The target was YajD, a putative HNH nuclease, and the sequence used may represent a single domain of it.

Target sequence: MTLKKTCPMCGKVIDYNQKYCEECEKKYEQEKTEKNRYYDKYYRDKEGIEFYNSKEWNRVKKMVKTRDHGLCRLCLMNDKINFVDVVHHIVERKENKELALDPDNCICLCNSCHNYVHAKYKKSKREMQEILRKAMG

Starting binder, a 70-residue minibinder: MSDLPDYLVEALERIFARAPDPRGVSEATERFFEENPGMPPEDRYILRLLARQIAEEQDREQRRRRRRRR

A model of the two together, with the target as the first chain:
């Protein structure tokens, strides 16, 4: 018997190990691709585009996702299960490029936690970074 | 797209096979750990949270169905 839940975007019954139903996953990826294309054209520098598409970064992302069990580590630290949406750089890439491929500077977060972390970086960046390092285990 | 490792999914399925009623899931989880003593502490922690979260959702769904049918 396969464990079931509801899709967060549309409410359709899906397998527990899915984040979205197939239709919403396709829509999410399509919308993400369109936003990235527009952003890259007008706002994002070329060096950043090359980094995030690189084989080296994709290898680190896979390693970090495996380490983190595909889970948001901040949610896990608070006794909640949410699946990863983004691999976040604890020290931002533009601040220190030497740490950009260091798995110990990378952590899996869901979108909600990622937004929260960004807001906290504006006020208490060092404190938030220490919390993220603890969430890594 | 699933990022949860297959061995954790398999463990959850074994736990829920022994606890058809959501209220029995916590006990079944601990029995699973007794039967699989080599499981790493982080895996046990993740499984406890997953099993609890799923059981709570199943319990809420059962209560919702009973209210609709009256």
């Amino acid at each position: 018997m396969t464990l079931k839940k509801t899709c967060p975007m549309c409410g359709k019954v899906i397998d527990y190990n899915q984040k979205y139903c197939e239709e919403c996953e396709k829509k999410y990826e399509q919308e993400k691709t369109e936003k990235n294309r527009y952003y890259d054209k007008y706002y994002r520098d070329k060096e950043g585009i090359e980094f995030y598409n690189s084989k080296e970064w994709n290898r680190v992302k896979k390693m970090v996702k495996t380490r983190d069990h595909g889970l948001c580590r901040l949610c896990l630290m608070n006794d909640k299960i949410n699946f990863v949406d983004v691999v976040h750089h604890i020290v931002e890439r533009k601040e220190n490029k030497e740490l950009a491929l260091d798995p110990d500077n990378c952590i899996c977060l869901c979108n909600s936690c990622h937004n929260y972390v960004h807001a906290k970086y504006k006020k208490s960046k060092r404190e938030m970074q220490e919390i993220l390092r603890k969430a890594m285990g | 797209m699933s990022d949860l490792p297959d061995y954790l999914v398999e463990a959850l399925e074994r736990i829920f096979a022994r606890a058809p009623d959501p209220r029995g899931v916590s006990e079944a989880t601990e029995r699973f750990f007794e039967e699989n003593p080599g499981m790493p502490p982080e895996d046990r922690y993740i499984l406890r949270l997953l099993a609890r979260q799923i059981a709570e959702e199943q319990d809420r769904e059962q209560r919702r169905r009973r209210r609709r049918r009256r």

The site lay mostly in target loops (M1 to L3, Y16 to K19, H69 to L71, D79 to I81, and F83), together with helical R73, L76 and M77. The binder met it with its N-terminal loop, helix 1 and helix 3. Every structure and binding outcome here was computed, and nothing was measured.

## Variant 1: L49H

As long as L49H was included, the binder was predicted to fall far behind the starting design. Binder L49, in helix 3, had rested against target D79 and I81, whereas the histidine variant could not be placed reliably. A polar ring may be a poor substitute for leucine beside an isoleucine.

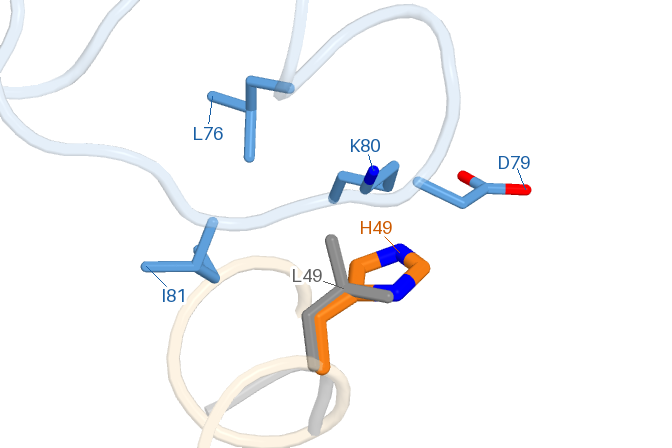
L49H laid onto the earlier pose near target D79 and I81, with the old side chain gray, the new one orange and target residues blue. Each close-up shows one of several predicted models, with close polar atoms joined by dashes; only those that persist from model to model count as bonds in the text.

## Variant 2: M1K

Here is what M1K did in the model: it left affinity about the same. Neither methionine nor lysine at the binder's N-terminus kept a consistent hold on the target, so the starting design remained the current lead.

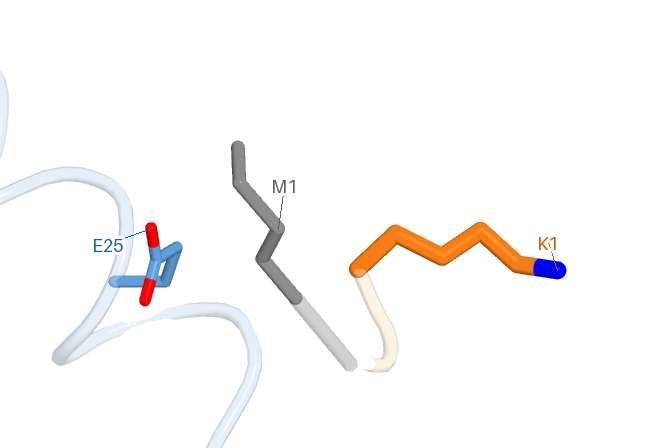
M1K on the binder, shown with target E25.

## Variant 3: P5L, E42R, L49Y

The bottom line on P5L, E42R and L49Y was much poorer predicted binding. Binder P5 had leaned on target H69, while binder E42 had hydrogen-bonded to H69 and formed a salt bridge with target R73. No dependable pose remained. Arginine could have turned that attraction into repulsion, and tyrosine could have crowded target I81, but the effects were not separable.

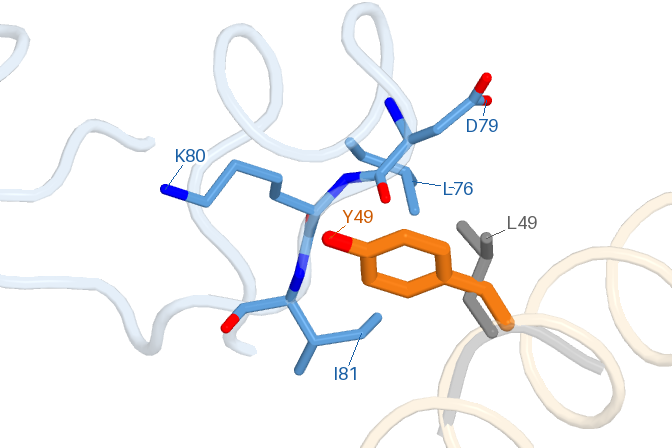
L49Y laid onto the earlier pose beside target L76, D79, K80 and I81.

## Variant 4: E13L, Y45F, L50M

Carrying E13L, Y45F and L50M, the binder was expected to bind far worse than the current lead, and its placement became uncertain. Binder E13 had only grazed target M1, and binder L50 had sat against target Y16 and I81. Phenylalanine removed the hydroxyl of binder Y45, a residue that had hydrogen-bonded to target D79 and the L76 backbone. No single change could be blamed.

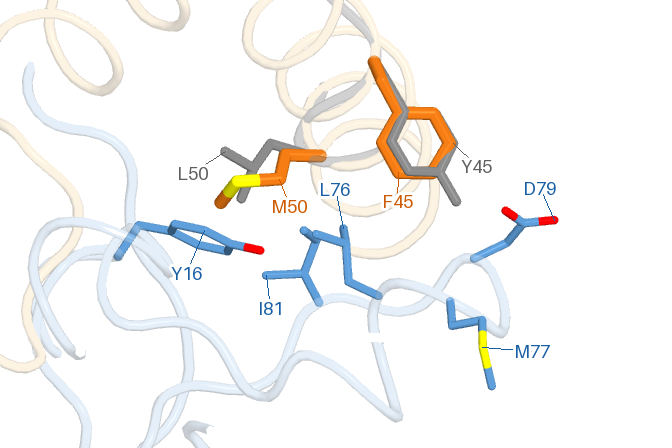
L50M and Y45F laid onto the earlier pose among target Y16, L76, D79 and I81.

## Variant 5: I46F

Against the target, the I46F variant was predicted to perform worse than the current lead. Binder I46, in helix 3, had nestled among target H69, L71 and L76. Phenylalanine gave no trustworthy pose, suggesting that this spot did not readily accept a large, flat ring.

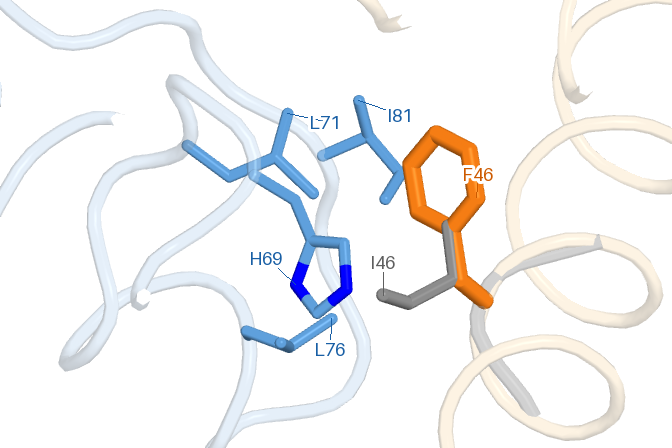
I46F laid onto the earlier pose among target H69, L71, L76 and I81.

## Variant 6: Y45I

Predicted binding with Y45I held. Isoleucine gave up the tyrosine's packing against target L76 and its hydrogen bonds to target D79 and the L76 backbone, with no lasting contact in return. The contacts did not explain why this cost so little, though the tyrosine was evidently dispensable. The change was not kept.

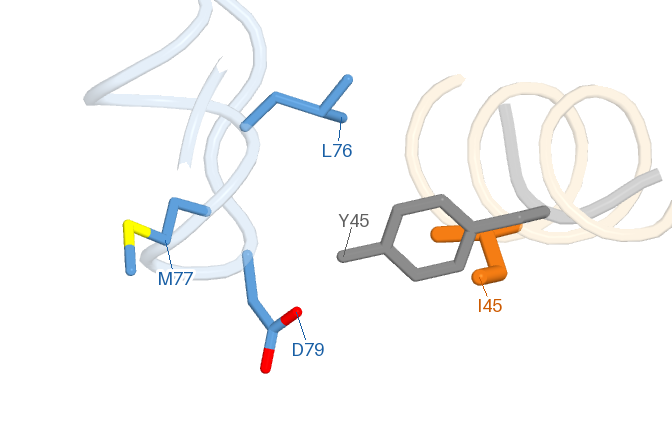
Y45I beside target L76, M77 and D79.

## Variant 7: M1K, L4H, L49W

With M1K, L4H and L49W included, the binder was predicted to trail the current lead badly, and no convincing complex emerged. M1K had been neutral alone, which pointed toward the other changes. Histidine replaced a binder leucine that had lain against target F83, and tryptophan added considerable bulk beside target D79 and I81.

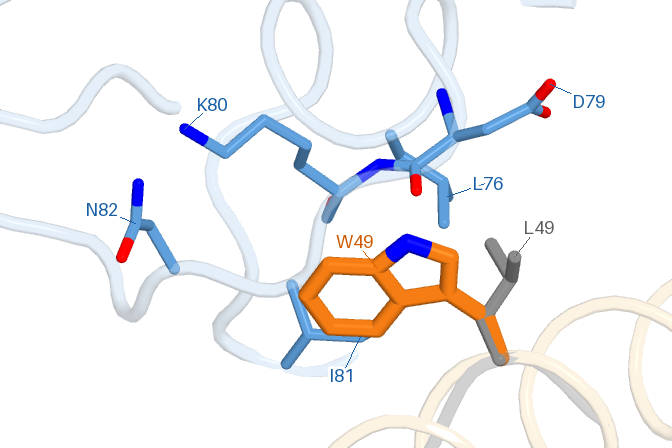
L49W laid onto the earlier pose near target L76, D79, I81 and N82.

## Variant 8: Y45R

What Y45R did was raise predicted affinity. Like tyrosine, arginine lay along target L76 and hydrogen-bonded to its backbone, but it replaced the hydrogen bond to target D79 with a salt bridge. Pairing with that acid while keeping the other contacts probably accounted for the gain, which isoleucine could not offer. This variant became the current lead.

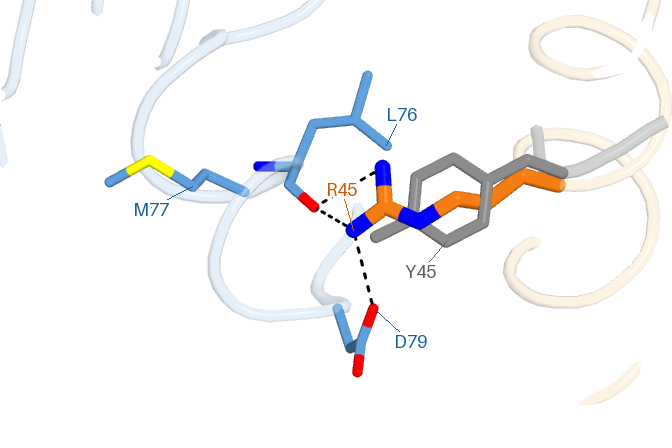
Y45R beside target L76, M77 and D79.

## Variant 9: I46S

The bottom line on I46S was far weaker modelled binding, without a credible pose. Small, polar serine presumably could not cover target H69, L71 and L76 as the binder's isoleucine had.

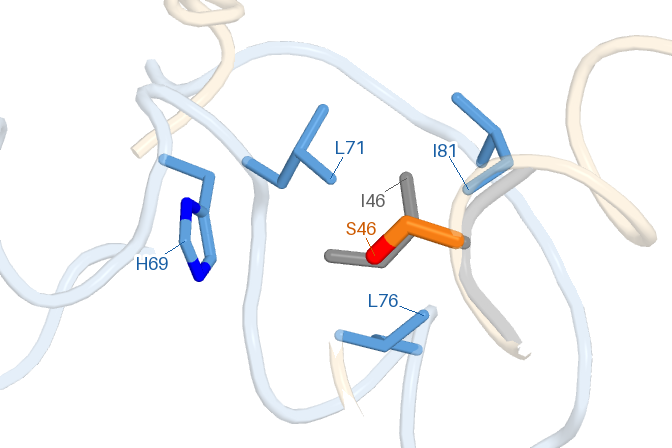
I46S laid onto the earlier pose near target H69, L71, L76 and I81.

## Variant 10: L49A

Carrying L49A, the binder was predicted to bind worse than the current lead. Alanine still reached target D79 and I81, so the partners were unchanged. A methyl group buries less surface than leucine, which likely explained the loss.

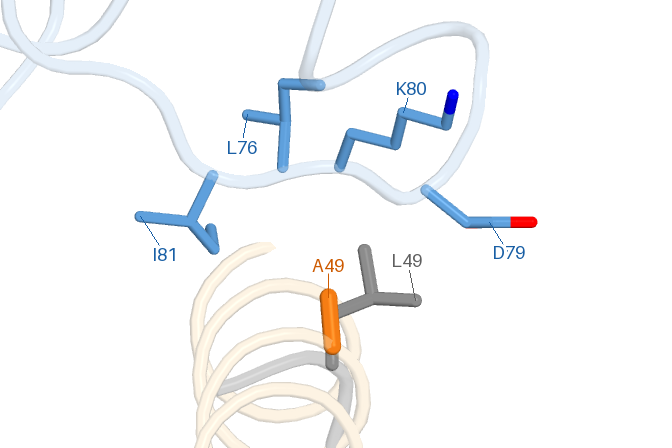
L49A facing target L76, D79, K80 and I81.

## Variant 11: Q58K

The Q58K variant performed on par with the current lead in the prediction and was not adopted. Binder position 58, farther along helix 3, made no persistent target contact as either residue, so the added charge apparently had nothing to act on.

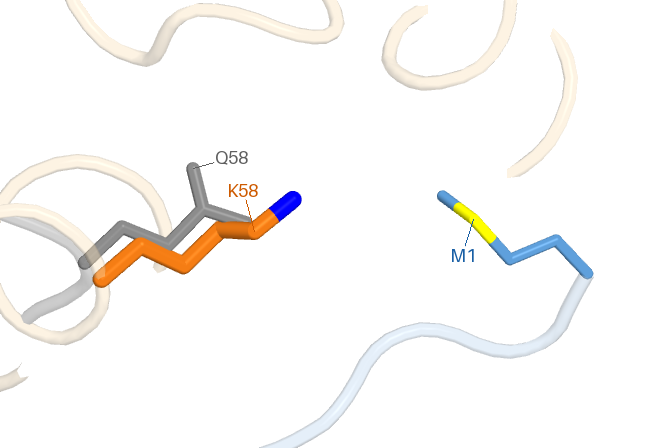
Q58K on the binder, shown with target M1.

## Variant 12: L49K

Computed binding with L49K worsened. The binder adopted a different pose, in which lysine merely brushed target E34, away from the leucine's partners, target D79 and I81. Although D79 had offered an opposite charge, the position seemed to need a nonpolar side chain more.

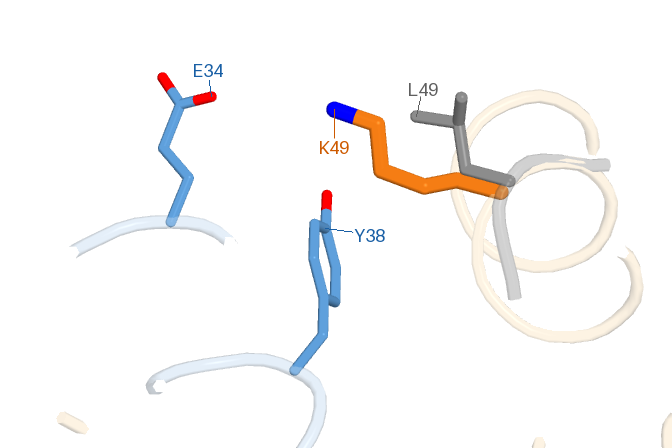
L49K near target E34 and Y38, with the old binder laid onto the new pose.

## Variant 13: I46L

As long as I46L was included, the binder was expected to underperform the current lead. Leucine kept contact with target H69 and L76 but lost L71. Binder E42 also lost its hydrogen bond to target H69 and its salt bridge with R73, and binder R45 no longer lay against target L76. Since the isomers differ only in branching, isoleucine's shape appeared to help seat its neighbours.

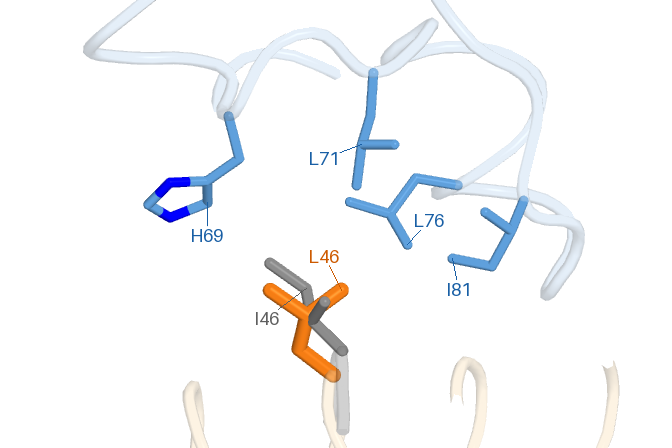
I46L among target H69, L71, L76 and I81.

## Variant 14: I46R

The effect of I46R was a steep drop in predicted affinity, with no well-defined pose. A long, charged side chain was probably hard to bury against target L71 and L76, in contrast to binder position 45 next door, where arginine had found an acidic partner.

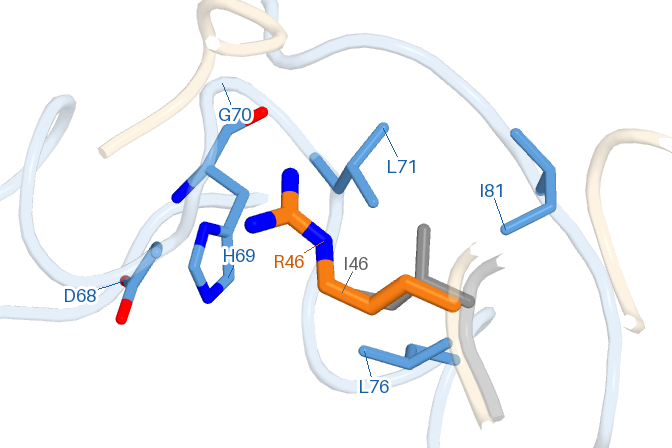
I46R laid onto the earlier pose near target D68, H69, L71 and L76.

## Variant 15: V9L

The bottom line on V9L was improved predicted binding. Binder V9, in helix 1, had only skimmed target N17, and the longer leucine settled against it. Binder D3 also gained contact with target V84, and binder E13 with target L3. The extra reach plausibly closed a gap, and V9L joined Y45R in the current lead.

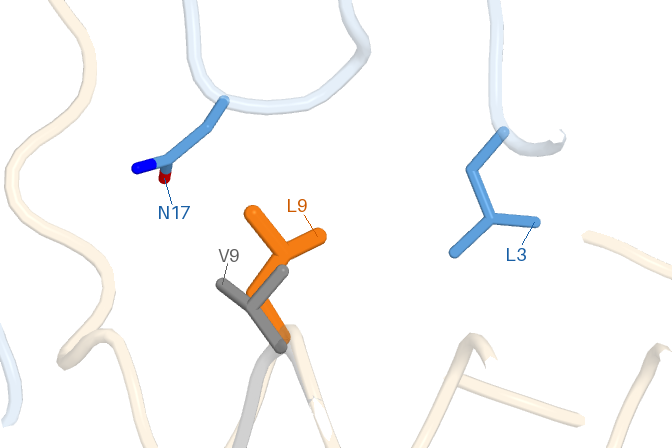
V9L beside target L3 and N17.

## Variant 16: L4Y, P5T, L49F

Carrying L4Y, P5T and L49F, the binder was modelled as binding much worse than the current lead and could not be positioned with confidence. The changes altered the binder loop that met target F83 and H69, and again put a ring beside target I81. That fitted the earlier results at binder position 49 without proving the ring responsible.

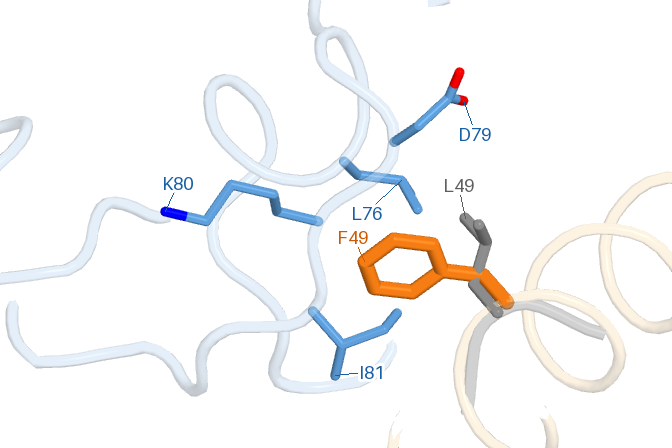
L49F laid onto the earlier pose beside target L76, D79, K80 and I81.

## Variant 17: P5G, D6E, L8R

Against the target, the variant with P5G, D6E and L8R was predicted to do worse than the current lead. Glycine lost the proline's contact with target H69, and glutamate lost the aspartate's faint touch on target N17. Binder R8 hydrogen-bonded to H69 where leucine had packed.

Binder D3 gained target F83 but lost V84, and binder L4 gained target N17. Binder S2 lost its backbone hydrogen bond with N17 and its contact with target Q18. Replacing rigid proline may have loosened the loop, though no change was isolated.

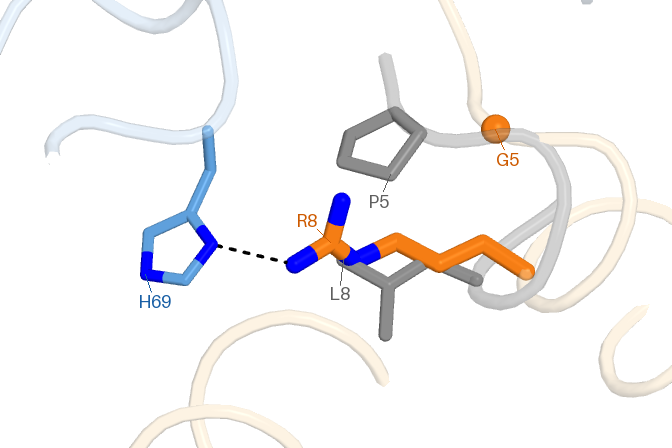
L8R and P5G around target H69.

## Variant 18: M1Q, D3G, L50A

Predicted binding with M1Q, D3G and L50A improved greatly, and this variant became the current lead. Binder Q1 lost the methionine's glancing contacts with target N17, Q18, K19 and E25. Binder G3 gave up a salt bridge with target K65 and contact with V84, only skirting target N17, H69, G70 and F83. Binder A50 touched target Y16 and I81 more lightly than leucine had.

The gains came elsewhere. Binder S2 let go of target N17 and Q18, while binder L4 made a backbone hydrogen bond to N17 and reached target L71. Binder Q53 settled against target I81. A more flexible loop and less bulk on helix 3 may have let the binder reseat, but the credit belonged to the set.

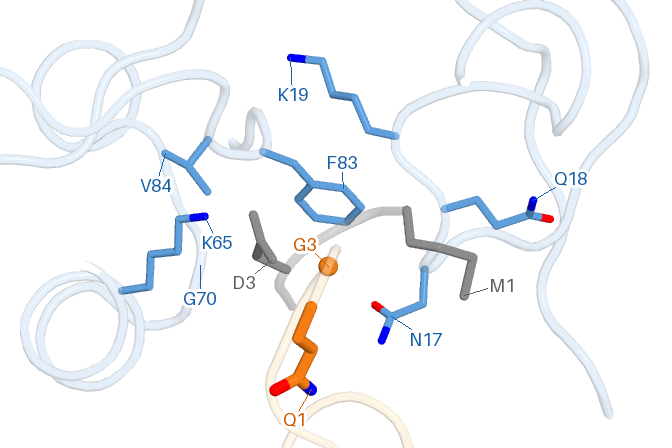
D3G and M1Q near target N17, Q18, K19, K65, G70, F83 and V84.

## What the predictions favored

The best design carried M1Q, D3G, V9L, Y45R and L50A. It was predicted to bind far better than the starting design, with a confidently modelled interface.

Final sequence: QSGLPDYLLEALERIFARAPDPRGVSEATERFFEENPGMPPEDRRILRLAARQIAEEQDREQRRRRRRRR

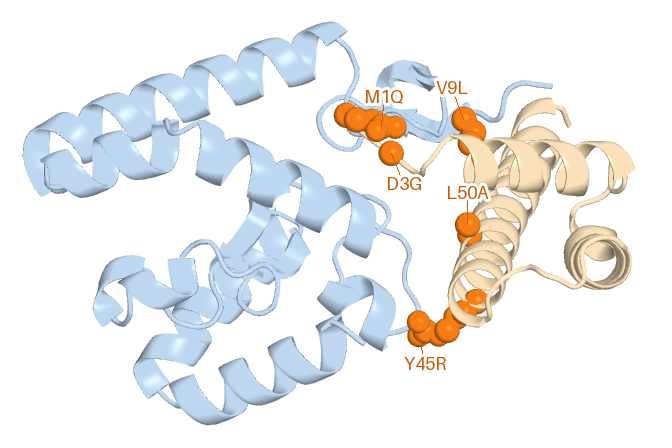
The whole final complex, with the target pale blue, the binder pale orange and side chains that differ from the start as orange spheres.

The predictions favored an aliphatic core on binder helix 3: isoleucine at 46 against target H69, L71 and L76, and leucine at 49 against target D79 and I81. Around it, they favored binder R45 paired with target D79. The final model also had binder E42 paired with target R73, binder E42 and D43 hydrogen-bonded to target H69, and binder Q53 to the target's I81 backbone, although none of those three was changed alone.

On helix 1, leucine was preferred to valine at binder position 9, against target N17. Binder L12, E13 and F16 covered target L3, and binder L12 and I54 met target Y16. In the loop, binder L4 held target N17, L71 and F83, and binder P5 met target H69. Small residues at binder positions 3 and 50 were favored only in combination with Q1, while lysine at 1 or 58 made little difference.

The changes to avoid were those that disturbed the core. The predictions disfavored aromatic, polar, charged or even differently branched residues at binder position 46, and alanine, lysine or histidine at 49. Larger rings at 49 and replacements of binder L4 or P5 also fared poorly, though only in combinations.